A binder for this site has two kinds of chemistry to satisfy at once: greasy side chains that favor burial, and charged and polar groups that need partners when they give up water. The site spans helices and a strand on a DUF1330 domain-containing protein from a Leptospiraceae bacterium, and our binder is a 126-residue nanobody. Every structure and every effect on binding here is computed, not measured.

Target sequence: MFMLYILVKLRIHADRLSEFEEYEERALSILRKHGGNLLYRLRPAREARTNNAHGFLDAEQNTEMITEIHLLHFPDYDSFQRYGQCPEKERLQAERDLIIAHTDIQLCNALQRPPF

Starting nanobody: QVQLVESGGGLVQAGGSLRLSCAASGRTSSLRIMGWFRQAQGKEREFVATIKWSDGSTYYTNSVKGRFTISRDDATNTVYLQMNSLKPEDTAIYYCAATSFELSDGLQPPELFFYWGQGTQVTVSS

Backbone model:
């Protein structure tokens, strides 16, 4: 039985973080119904300023993004596939598009660690 | 459910051209990326090209850049792959694929695509 680990990097519109928290609660409920788990929800310890490398933000272009890194787990690919195809997740897609600017997904293998 | 139907494969001489089509039907409003993968005999399925629905951005594997063009028709939920300057190495079964995931650039692993066509054979003779 292969477990799937999925590393997700999200770029979230900074001015929509409260909407993201409400969205994420619903998204996680759907994930769990299909056997998925959010193992870690992380933010980088430092967040680089991407819009203004010269020290000041332009007030008319005051858009920043927040990075989050999520580690997801599914017991097998069939569960992941059912999640990816489920109508509930698909119904959230339009809302997600307004909140999350970029998503990178990597399927990961777990490496065996030394016993300690 | 989403159904993908490919057409346009066939036999062609090296240096020739083919145009593949893929029509999507069913529950298509959640789709975010459509594209093409291929599988040569004895090899794993590999990414060829994708197009994002949100902004029309296109992505290609290195071996087809400059020769293949992916495009879409929003009115019919159809994507096309124009394949020019075909080489024997392009011989494969070509699969249309789609996903509801919003993916950035880079490699597009087939495990992230949940809807697949049945495939169409492209054979390039020397």
């Amino acid at each position: 039985m292969f477990m799937l680990y999925i590393l997700v990097k999200l770029r979230i519109h900074a001015d929509r973080l409260s909407e993201f928290e409400e969205y994420e609660e619903r998204a996680l409920s759907i994930l769990r119904k299909h056997g998925g788990n959010l193992l870690y929800r992380l933010r980088p310890a430092r967040e680089a300023r991407t819009n203004n490398a010269h020290g000041f933000l332009d007030a008319e272009q005051n858009t920043e993004m927040i990075t989050e890194i999520h580690l997801l787990h599914f017991p097998d690919y069939d569960s992941f596939q059912r999640y990816g195809q489920c109508p509930e997740k698909e119904r959230l897609q339009a809302e997600r598009d307004l909140i999350i600017a970029h998503t990178d997904i990597q399927l990961c293998n777990a490496l065996q660690r030394p016993p300690f | 459910q989403v159904q993908l139907v490919e057409s346009g494969g066939g036999l062609v001489q090296a240096g020739g051209s083919l145009r593949l089509s893929c029509a999507a039907s069913g529950r298509t409003s959640s789709l975010r990326i459509m594209g093409w993968f291929r599988q040569a005999q004895g090899k794993e399925r590999e990414f060829v090209a994708t197009i994002k629905w949100s902004d029309g951005s296109t992505y290609y594997t290195n071996s087809v850049k400059g020769r293949f063009t992916i495009s879409r028709d929003d009115a019919t939920n159809t994507v096309y792959l124009q394949m020019n300057s075909l080489k024997p190495e392009d011989t494969a079964i070509y699969y249309c694929a789609a996903t509801s995931f919003e993916l950035s650039d880079g490699l597009q692993p087939p495990e992230l695509f949940f809807y697949w066509g049945q495939g169409t054979q492209v054979t390039v003779s020397s």

Numbering runs sequentially along each chain, without an antibody numbering scheme. At the start, the nanobody's CDR3 loop lays Phe101, Leu112 and Phe114 across a patch that includes target Phe80 and Ile105. In CDR1, Arg27 and Arg32 form salt bridges with target Glu90 and Asp97. Each step applies one or more swaps to the running best, initially this design.

## Step 1: Y115E

Q: Is Y115E good or bad for predicted binding?

A: Bad. Binder Tyr115 rests against target Gln85 and hydrogen-bonds to target Glu90, whereas glutamate makes only a hydrogen bond to Gln85. Losing the ring and putting an acid near Glu90 may both contribute.

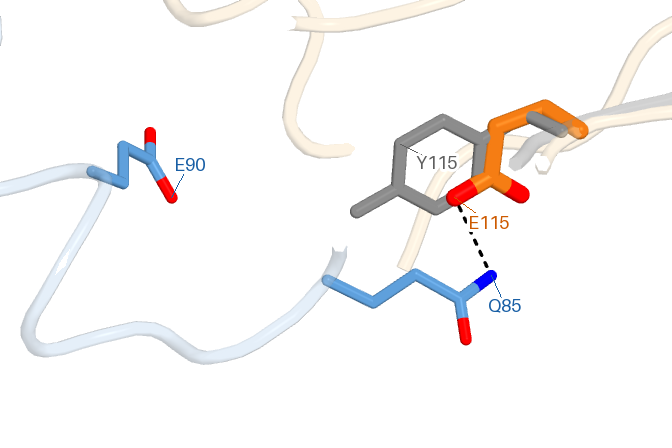
Y115E beside target Gln85 and Glu90, with the old side chain gray, the new one orange and target residues blue. Here and below, any dashes link polar atoms that lie close in one sampled model; only those that persist from model to model count as bonds in the text.

## Step 2: F101A+F114N+Y115L

Q: Is it correct that F101A+F114N+Y115L is predicted to outperform the running best?

A: No, it falls far short. These swaps remove the rings covering target Phe80, Gln85 and Ile105, and the nanobody can no longer be placed reliably. Lost packing is a likely cause, though no single swap can be blamed.

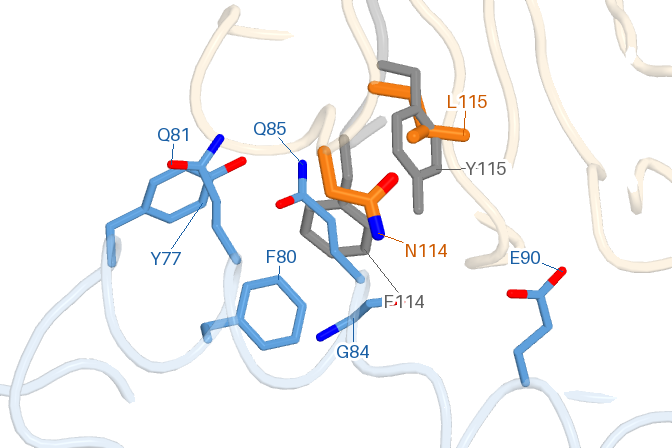
F114N+Y115L near target Phe80, Gln81, Gln85 and Glu90.

## Step 3: S104I+F114W+Y115R

Q: True or false: S104I+F114W+Y115R boosts predicted affinity.

A: False; it drops sharply, and the binding pose is uncertain. Isoleucine lacks the hydroxyl of binder Ser104, which hydrogen-bonds to target Asp104. Tryptophan may also be too bulky where binder Phe114 meets target Phe80 and Gly84.

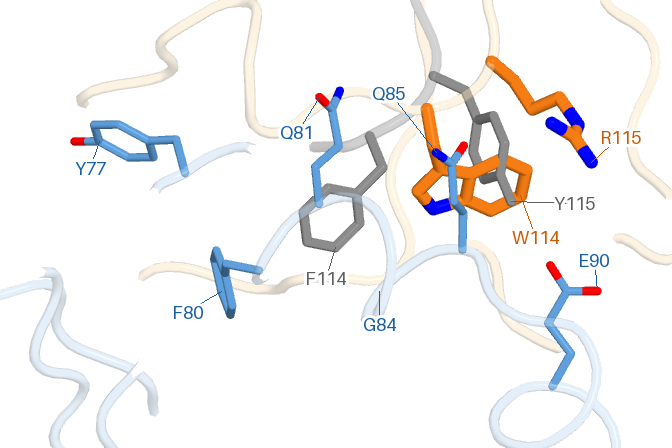
F114W+Y115R near target Phe80, Gly84, Gln85 and Glu90.

## Step 4: F101N

Q: Is F101N a stronger predicted binder than the running best?

A: No, about equivalent, so it is not kept. Binder Phe101 touches target Phe80, Lys89 and Ile105, while asparagine retains only Ile105. Some other contacts go too, but new backbone hydrogen bonds, including one from binder Glu102 to target Ile105, may compensate.

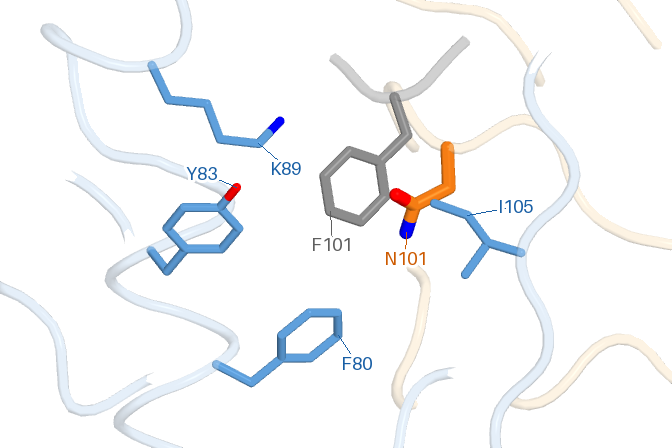
F101N among target Phe80, Tyr83, Lys89 and Ile105.

## Step 5: L103V

Q: Is L103V good or bad for modelled binding?

A: Neither, and leucine stays. Binder Leu103 leans on target Ile105, which the shorter valine only grazes, while binder Phe101 picks up target Tyr83. The leucine's packing appears dispensable.

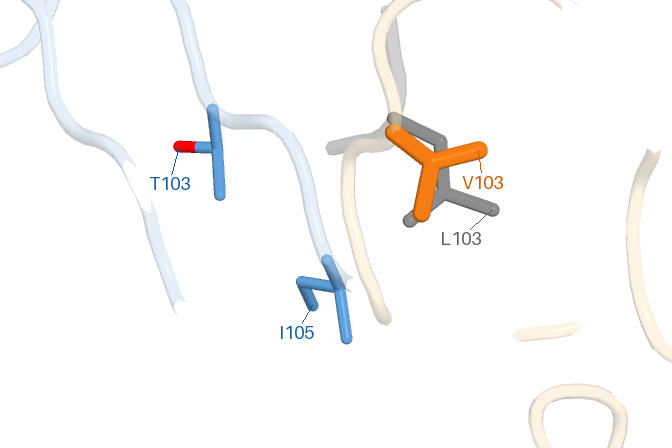
L103V beside target Thr103 and Ile105.

## Step 6: F101E+S104I+Y115V

Q: Is it fair to say that F101E+S104I+Y115V beats the running best in the prediction?

A: No, it does far worse, with no dependable pose. Glutamate puts a charge where a ring met target Phe80 and Ile105, and the other swaps remove hydrogen-bond partners for target Asp104 and Glu90. Any of these could hurt.

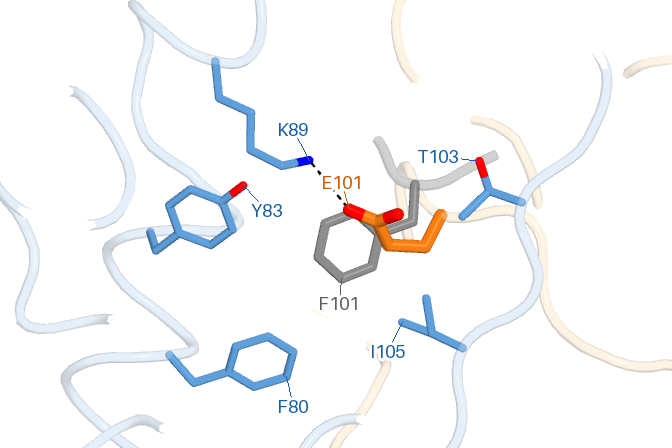
F101E near target Phe80, Lys89 and Ile105.

## Step 7: S100D+L103I+S104G

Q: True or false: S100D+L103I+S104G raises computed affinity.

A: False; it goes down. Binder Ser100 hydrogen-bonds to target Lys89 and the Gly84 backbone, and aspartate trades these for a salt bridge to Lys89. Binder Ile103 and Gly104 scarcely reach target Ile105 and Asp104, so the new charge pair apparently cannot cover the losses.

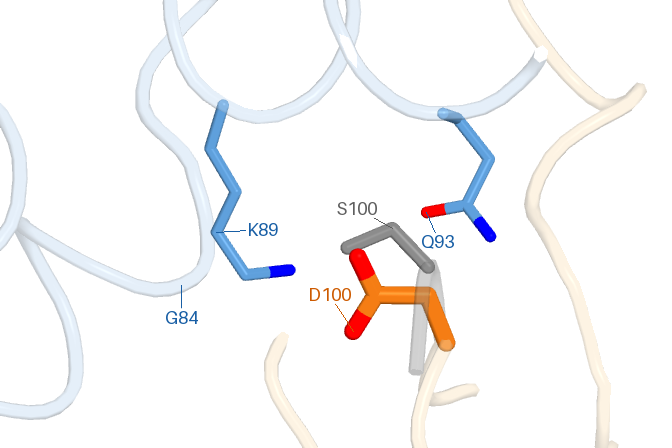
S100D near target Gly84, Lys89 and Gln93.

## Step 8: R32G+E111R+Y115I

Q: Is R32G+E111R+Y115I expected to bind more strongly than the running best?

A: No, far more weakly, and its placement is unclear. Glycine cannot keep the salt bridge to target Asp97, nor isoleucine the hydrogen bond to target Glu90. Arginine reverses the charge beside target Tyr77 and Leu107. These effects cannot be separated.

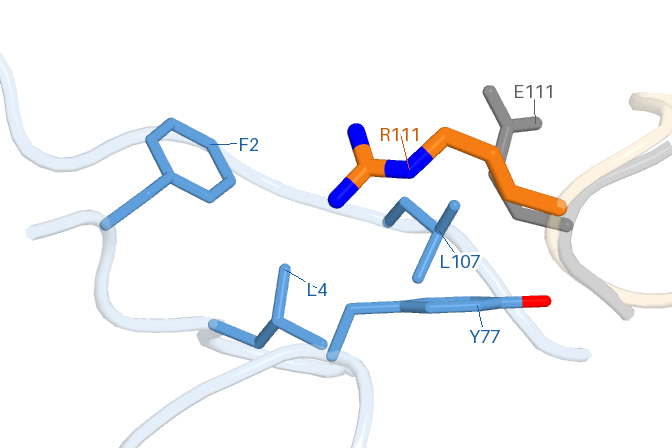
E111R near target Phe2, Leu4, Tyr77 and Leu107.

## Step 9: F101I+E111K+F114Y

Q: Good or bad for predicted binding: F101I+E111K+F114Y?

A: Very bad. Besides replacing the ring at binder position 101, this reverses the charge of Glu111 and adds a hydroxyl to the ring lying against target Phe80 and Gly84. Crowding is possible, but there is no trustworthy pose to check.

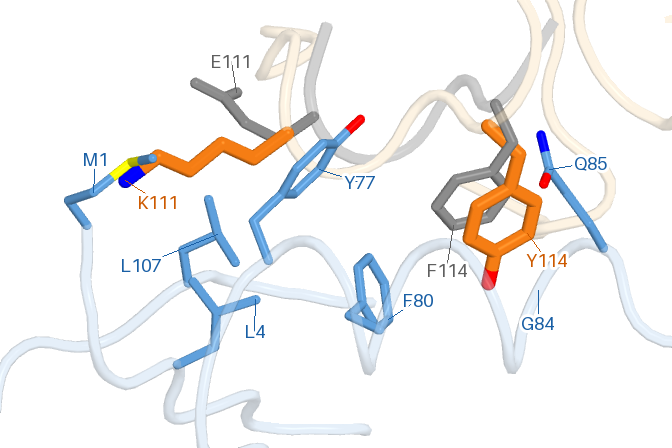
E111K+F114Y near target Tyr77, Phe80, Gly84 and Leu107.

## Step 10: S30W+R32N+F101H

Q: Is it correct that S30W+R32N+F101H outperforms the running best in modelled binding?

A: No, it underperforms, and the pose is unsettled. A bulky tryptophan replaces the serine against target Glu90, the charge facing target Asp97 disappears, and a more polar ring replaces binder Phe101. Each is a plausible cost.

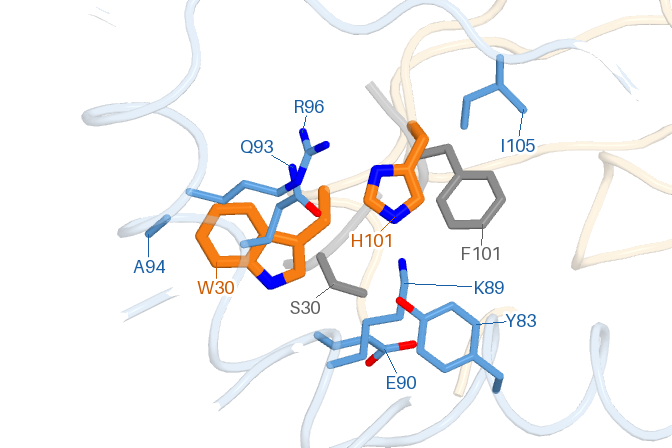
S30W+F101H near target Lys89, Glu90, Gln93 and Ile105.

## Step 11: R32Q+E102S+F113S

Q: True or false: R32Q+E102S+F113S improves predicted affinity.

A: False; it falls steeply, leaving no convincing pose. Glutamine cannot form a salt bridge with target Asp97. Binder Glu102 and Phe113 only brush target Thr103 and Tyr77, so the contacts do not readily explain a drop this large.

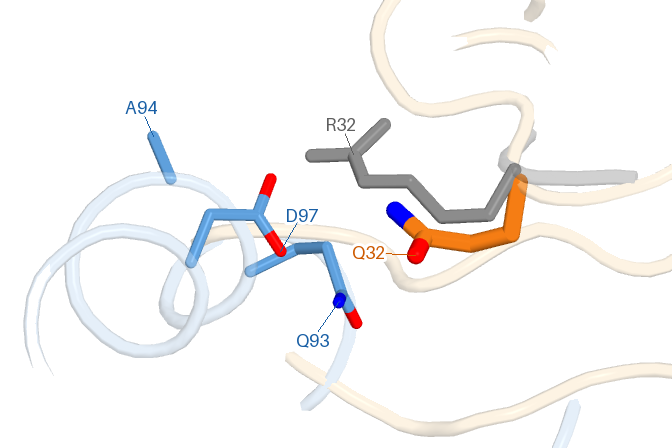
R32Q, laid onto the earlier design's pose, near target Gln93, Ala94 and Asp97.

## Step 12: F101L

Q: Is F101L a stronger predicted binder than the running best?

A: Yes, stronger, and it becomes the running best. Leucine keeps target Ile105 but gives up Phe80 and Lys89. Binder Glu102 and Ser104 gain hydrogen bonds to the target backbone at Thr103 and Ile105, although a few contacts elsewhere fade. A smaller side chain may let the loop settle against the strand. Asparagine is also smaller yet only ties, which suggests that staying hydrophobic helps.

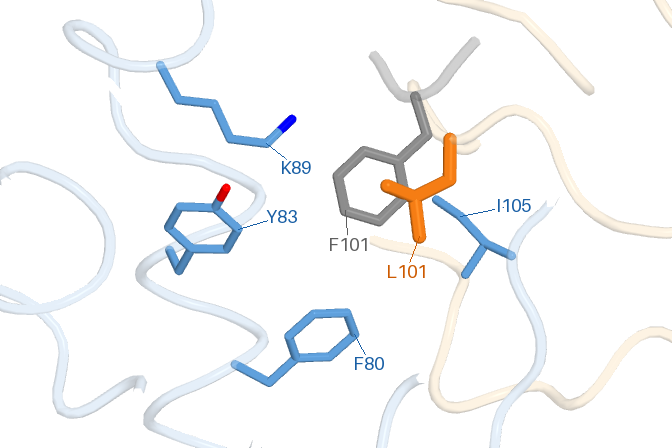
F101L among target Phe80, Tyr83, Lys89 and Ile105.

## Step 13: R32Y+S100T+E102D

Q: Is R32Y+S100T+E102D good or bad for computed binding?

A: Good, and all three carry forward. Binder Tyr32 replaces the salt bridge to target Asp97 with a hydrogen bond and lies against both Asp97 and Gln93. Binder Thr100 hydrogen-bonds to target Gly84 and Lys89, which serine hardly reaches after step 12. Binder Asp102 gives up hydrogen bonds to the strand for a salt bridge with target Arg96, despite sitting near the like-charged Asp97. The gain belongs to the set.

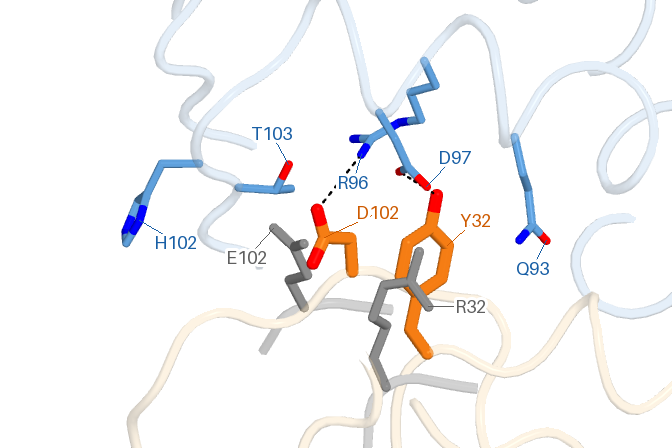
R32Y+E102D near target Gln93, Arg96, Asp97 and Thr103.

## Step 14: S30K+S104R+E111F

Q: Is it correct to expect S30K+S104R+E111F to outperform the running best?

A: No, its predicted binding is far worse and its pose doubtful. Long cations replace serines that sit against target Glu90 and Thr103, and a ring replaces the glutamate on target Tyr77 and Leu107. There may be too little room for them.

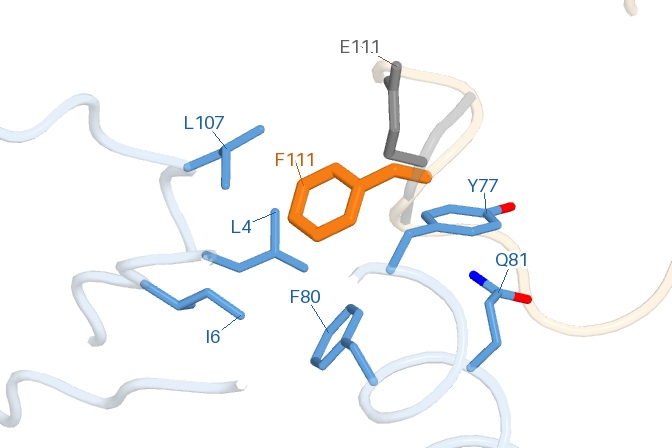
E111F near target Tyr77, Phe80 and Leu107.

## Step 15: D105N

Q: True or false: D105N boosts modelled affinity.

A: False; it stays level, and the swap is set aside. Binder Asp105 has no lasting contact, while asparagine touches target Asp104 and makes hydrogen bonds with it and the Ile105 backbone. The contacts do not explain why this brings no gain.

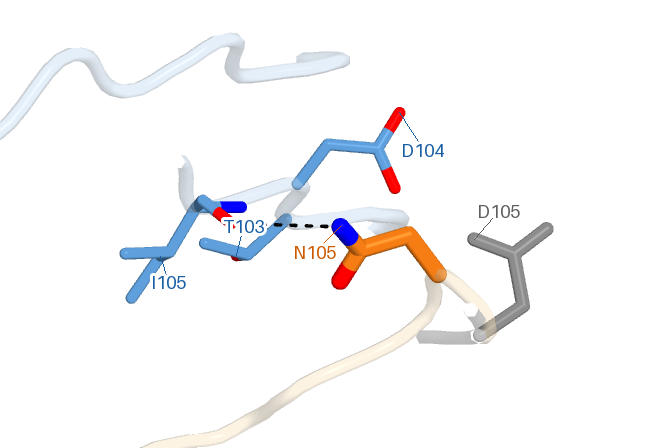
D105N beside target Thr103, Asp104 and Ile105.

## Step 16: F113Y

Q: Is F113Y predicted to bind more strongly than the running best?

A: No, about equally, so phenylalanine stays. Either residue hydrogen-bonds to target Tyr77 through its own backbone, which probably explains why the added hydroxyl matters little.

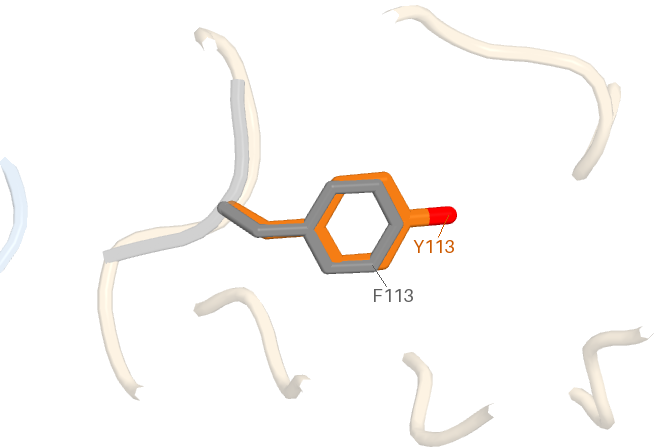
F113Y, with no target residue close enough to be drawn.

## Step 17: Y32R

Q: Is the reversion Y32R good or bad for predicted binding?

A: Bad. Arginine restores the salt bridge to target Asp97 and still touches Gln93, but loses tyrosine's packing against Asp97. Hydrogen bonds from binder Arg27, Ser29 and Thr100 also go, while others form to target Gln81. This single swap isolates a benefit of Tyr32, perhaps because its ring seats the neighboring residues better.

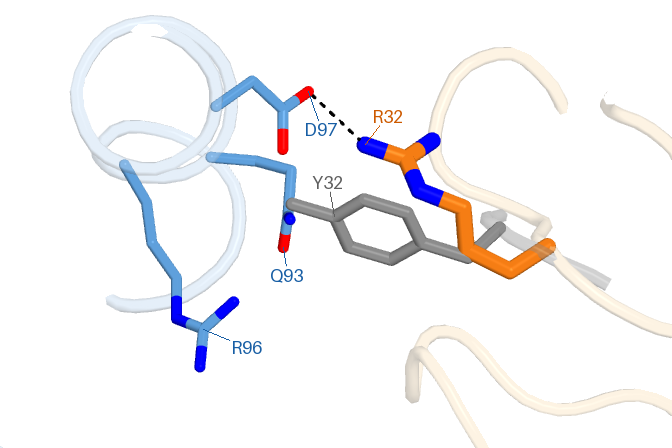
Y32R beside target Gln93, Arg96 and Asp97.

## Step 18: S54R+L103D+D105N

Q: Is it correct that S54R+L103D+D105N is predicted to outperform the running best?

A: Yes, and all three are kept. In CDR2, Arg54 forms a salt bridge with target Asp97, where serine had no steady contact. Binder Asp103 exchanges packing against target Ile105 for a hydrogen bond to its backbone, though it lies near the like-charged target Asp104. Binder Asn105 only skims that acid. The salt bridge is a plausible contributor, but only D105N has been tried alone, and it tied.

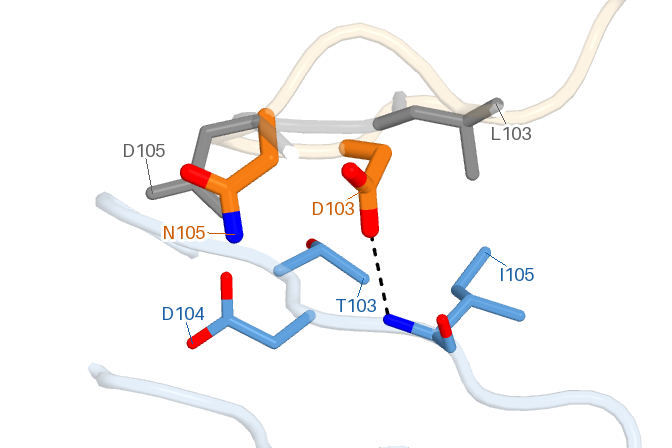
L103D+D105N beside target Thr103, Asp104 and Ile105.

## What this target wants

The best design overall carries R32Y+S54R+S100T+F101L+E102D+L103D+D105N. Its predicted binding is far better than the start's, and its interface is modelled with confidence.

Final sequence: QVQLVESGGGLVQAGGSLRLSCAASGRTSSLYIMGWFRQAQGKEREFVATIKWRDGSTYYTNSVKGRFTISRDDATNTVYLQMNSLKPEDTAIYYCAATTLDDSNGLQPPELFFYWGQGTQVTVSS

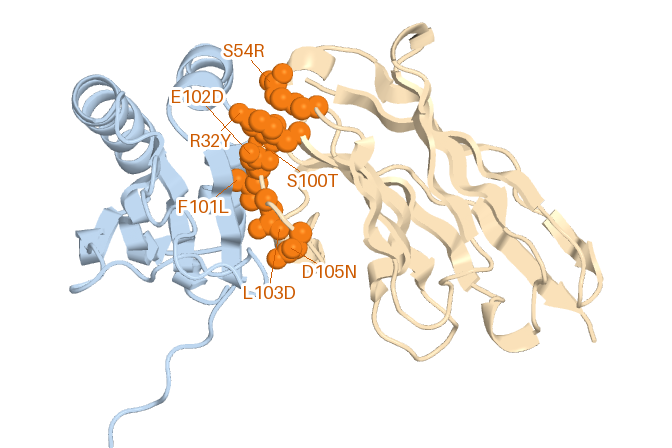
The final complex, with the target pale blue, the binder pale orange and side chains that differ from the start as orange spheres.

The predictions favor a hydrophobic center, with binder Leu101, Leu112 and Phe114 covering target Ile105 and Phe80. At position 101, leucine does better than the larger phenylalanine, while polar asparagine brings no gain. Alongside, binder Glu111 rests on target Tyr77 and Leu107, and binder Tyr115 on target Gln85.

Around that center, they favor matched polar partners. Binder Arg27 and Arg54 pair with target Glu90 and Asp97, and binder Asp102 with target Arg96. Binder Thr100 hydrogen-bonds to target Gly84 and Lys89, while the binder's short, polar Asp103 and Ser104 hold the strand's backbone. At binder position 32, a tyrosine that both packs and hydrogen-bonds beats a salt-bridging arginine. Of the retained swaps, only those giving Leu101 and Tyr32 show a benefit in isolation.

The predictions disfavor glutamate at binder position 115. Every combination that changes binder Ser30, Ser104, Glu111 or Phe114 also loses, so these are best left alone, though none is tested singly. Nor does an extra hydrogen bond or salt bridge guarantee better predicted binding, since it has to be weighed against what the rest of the interface gives up.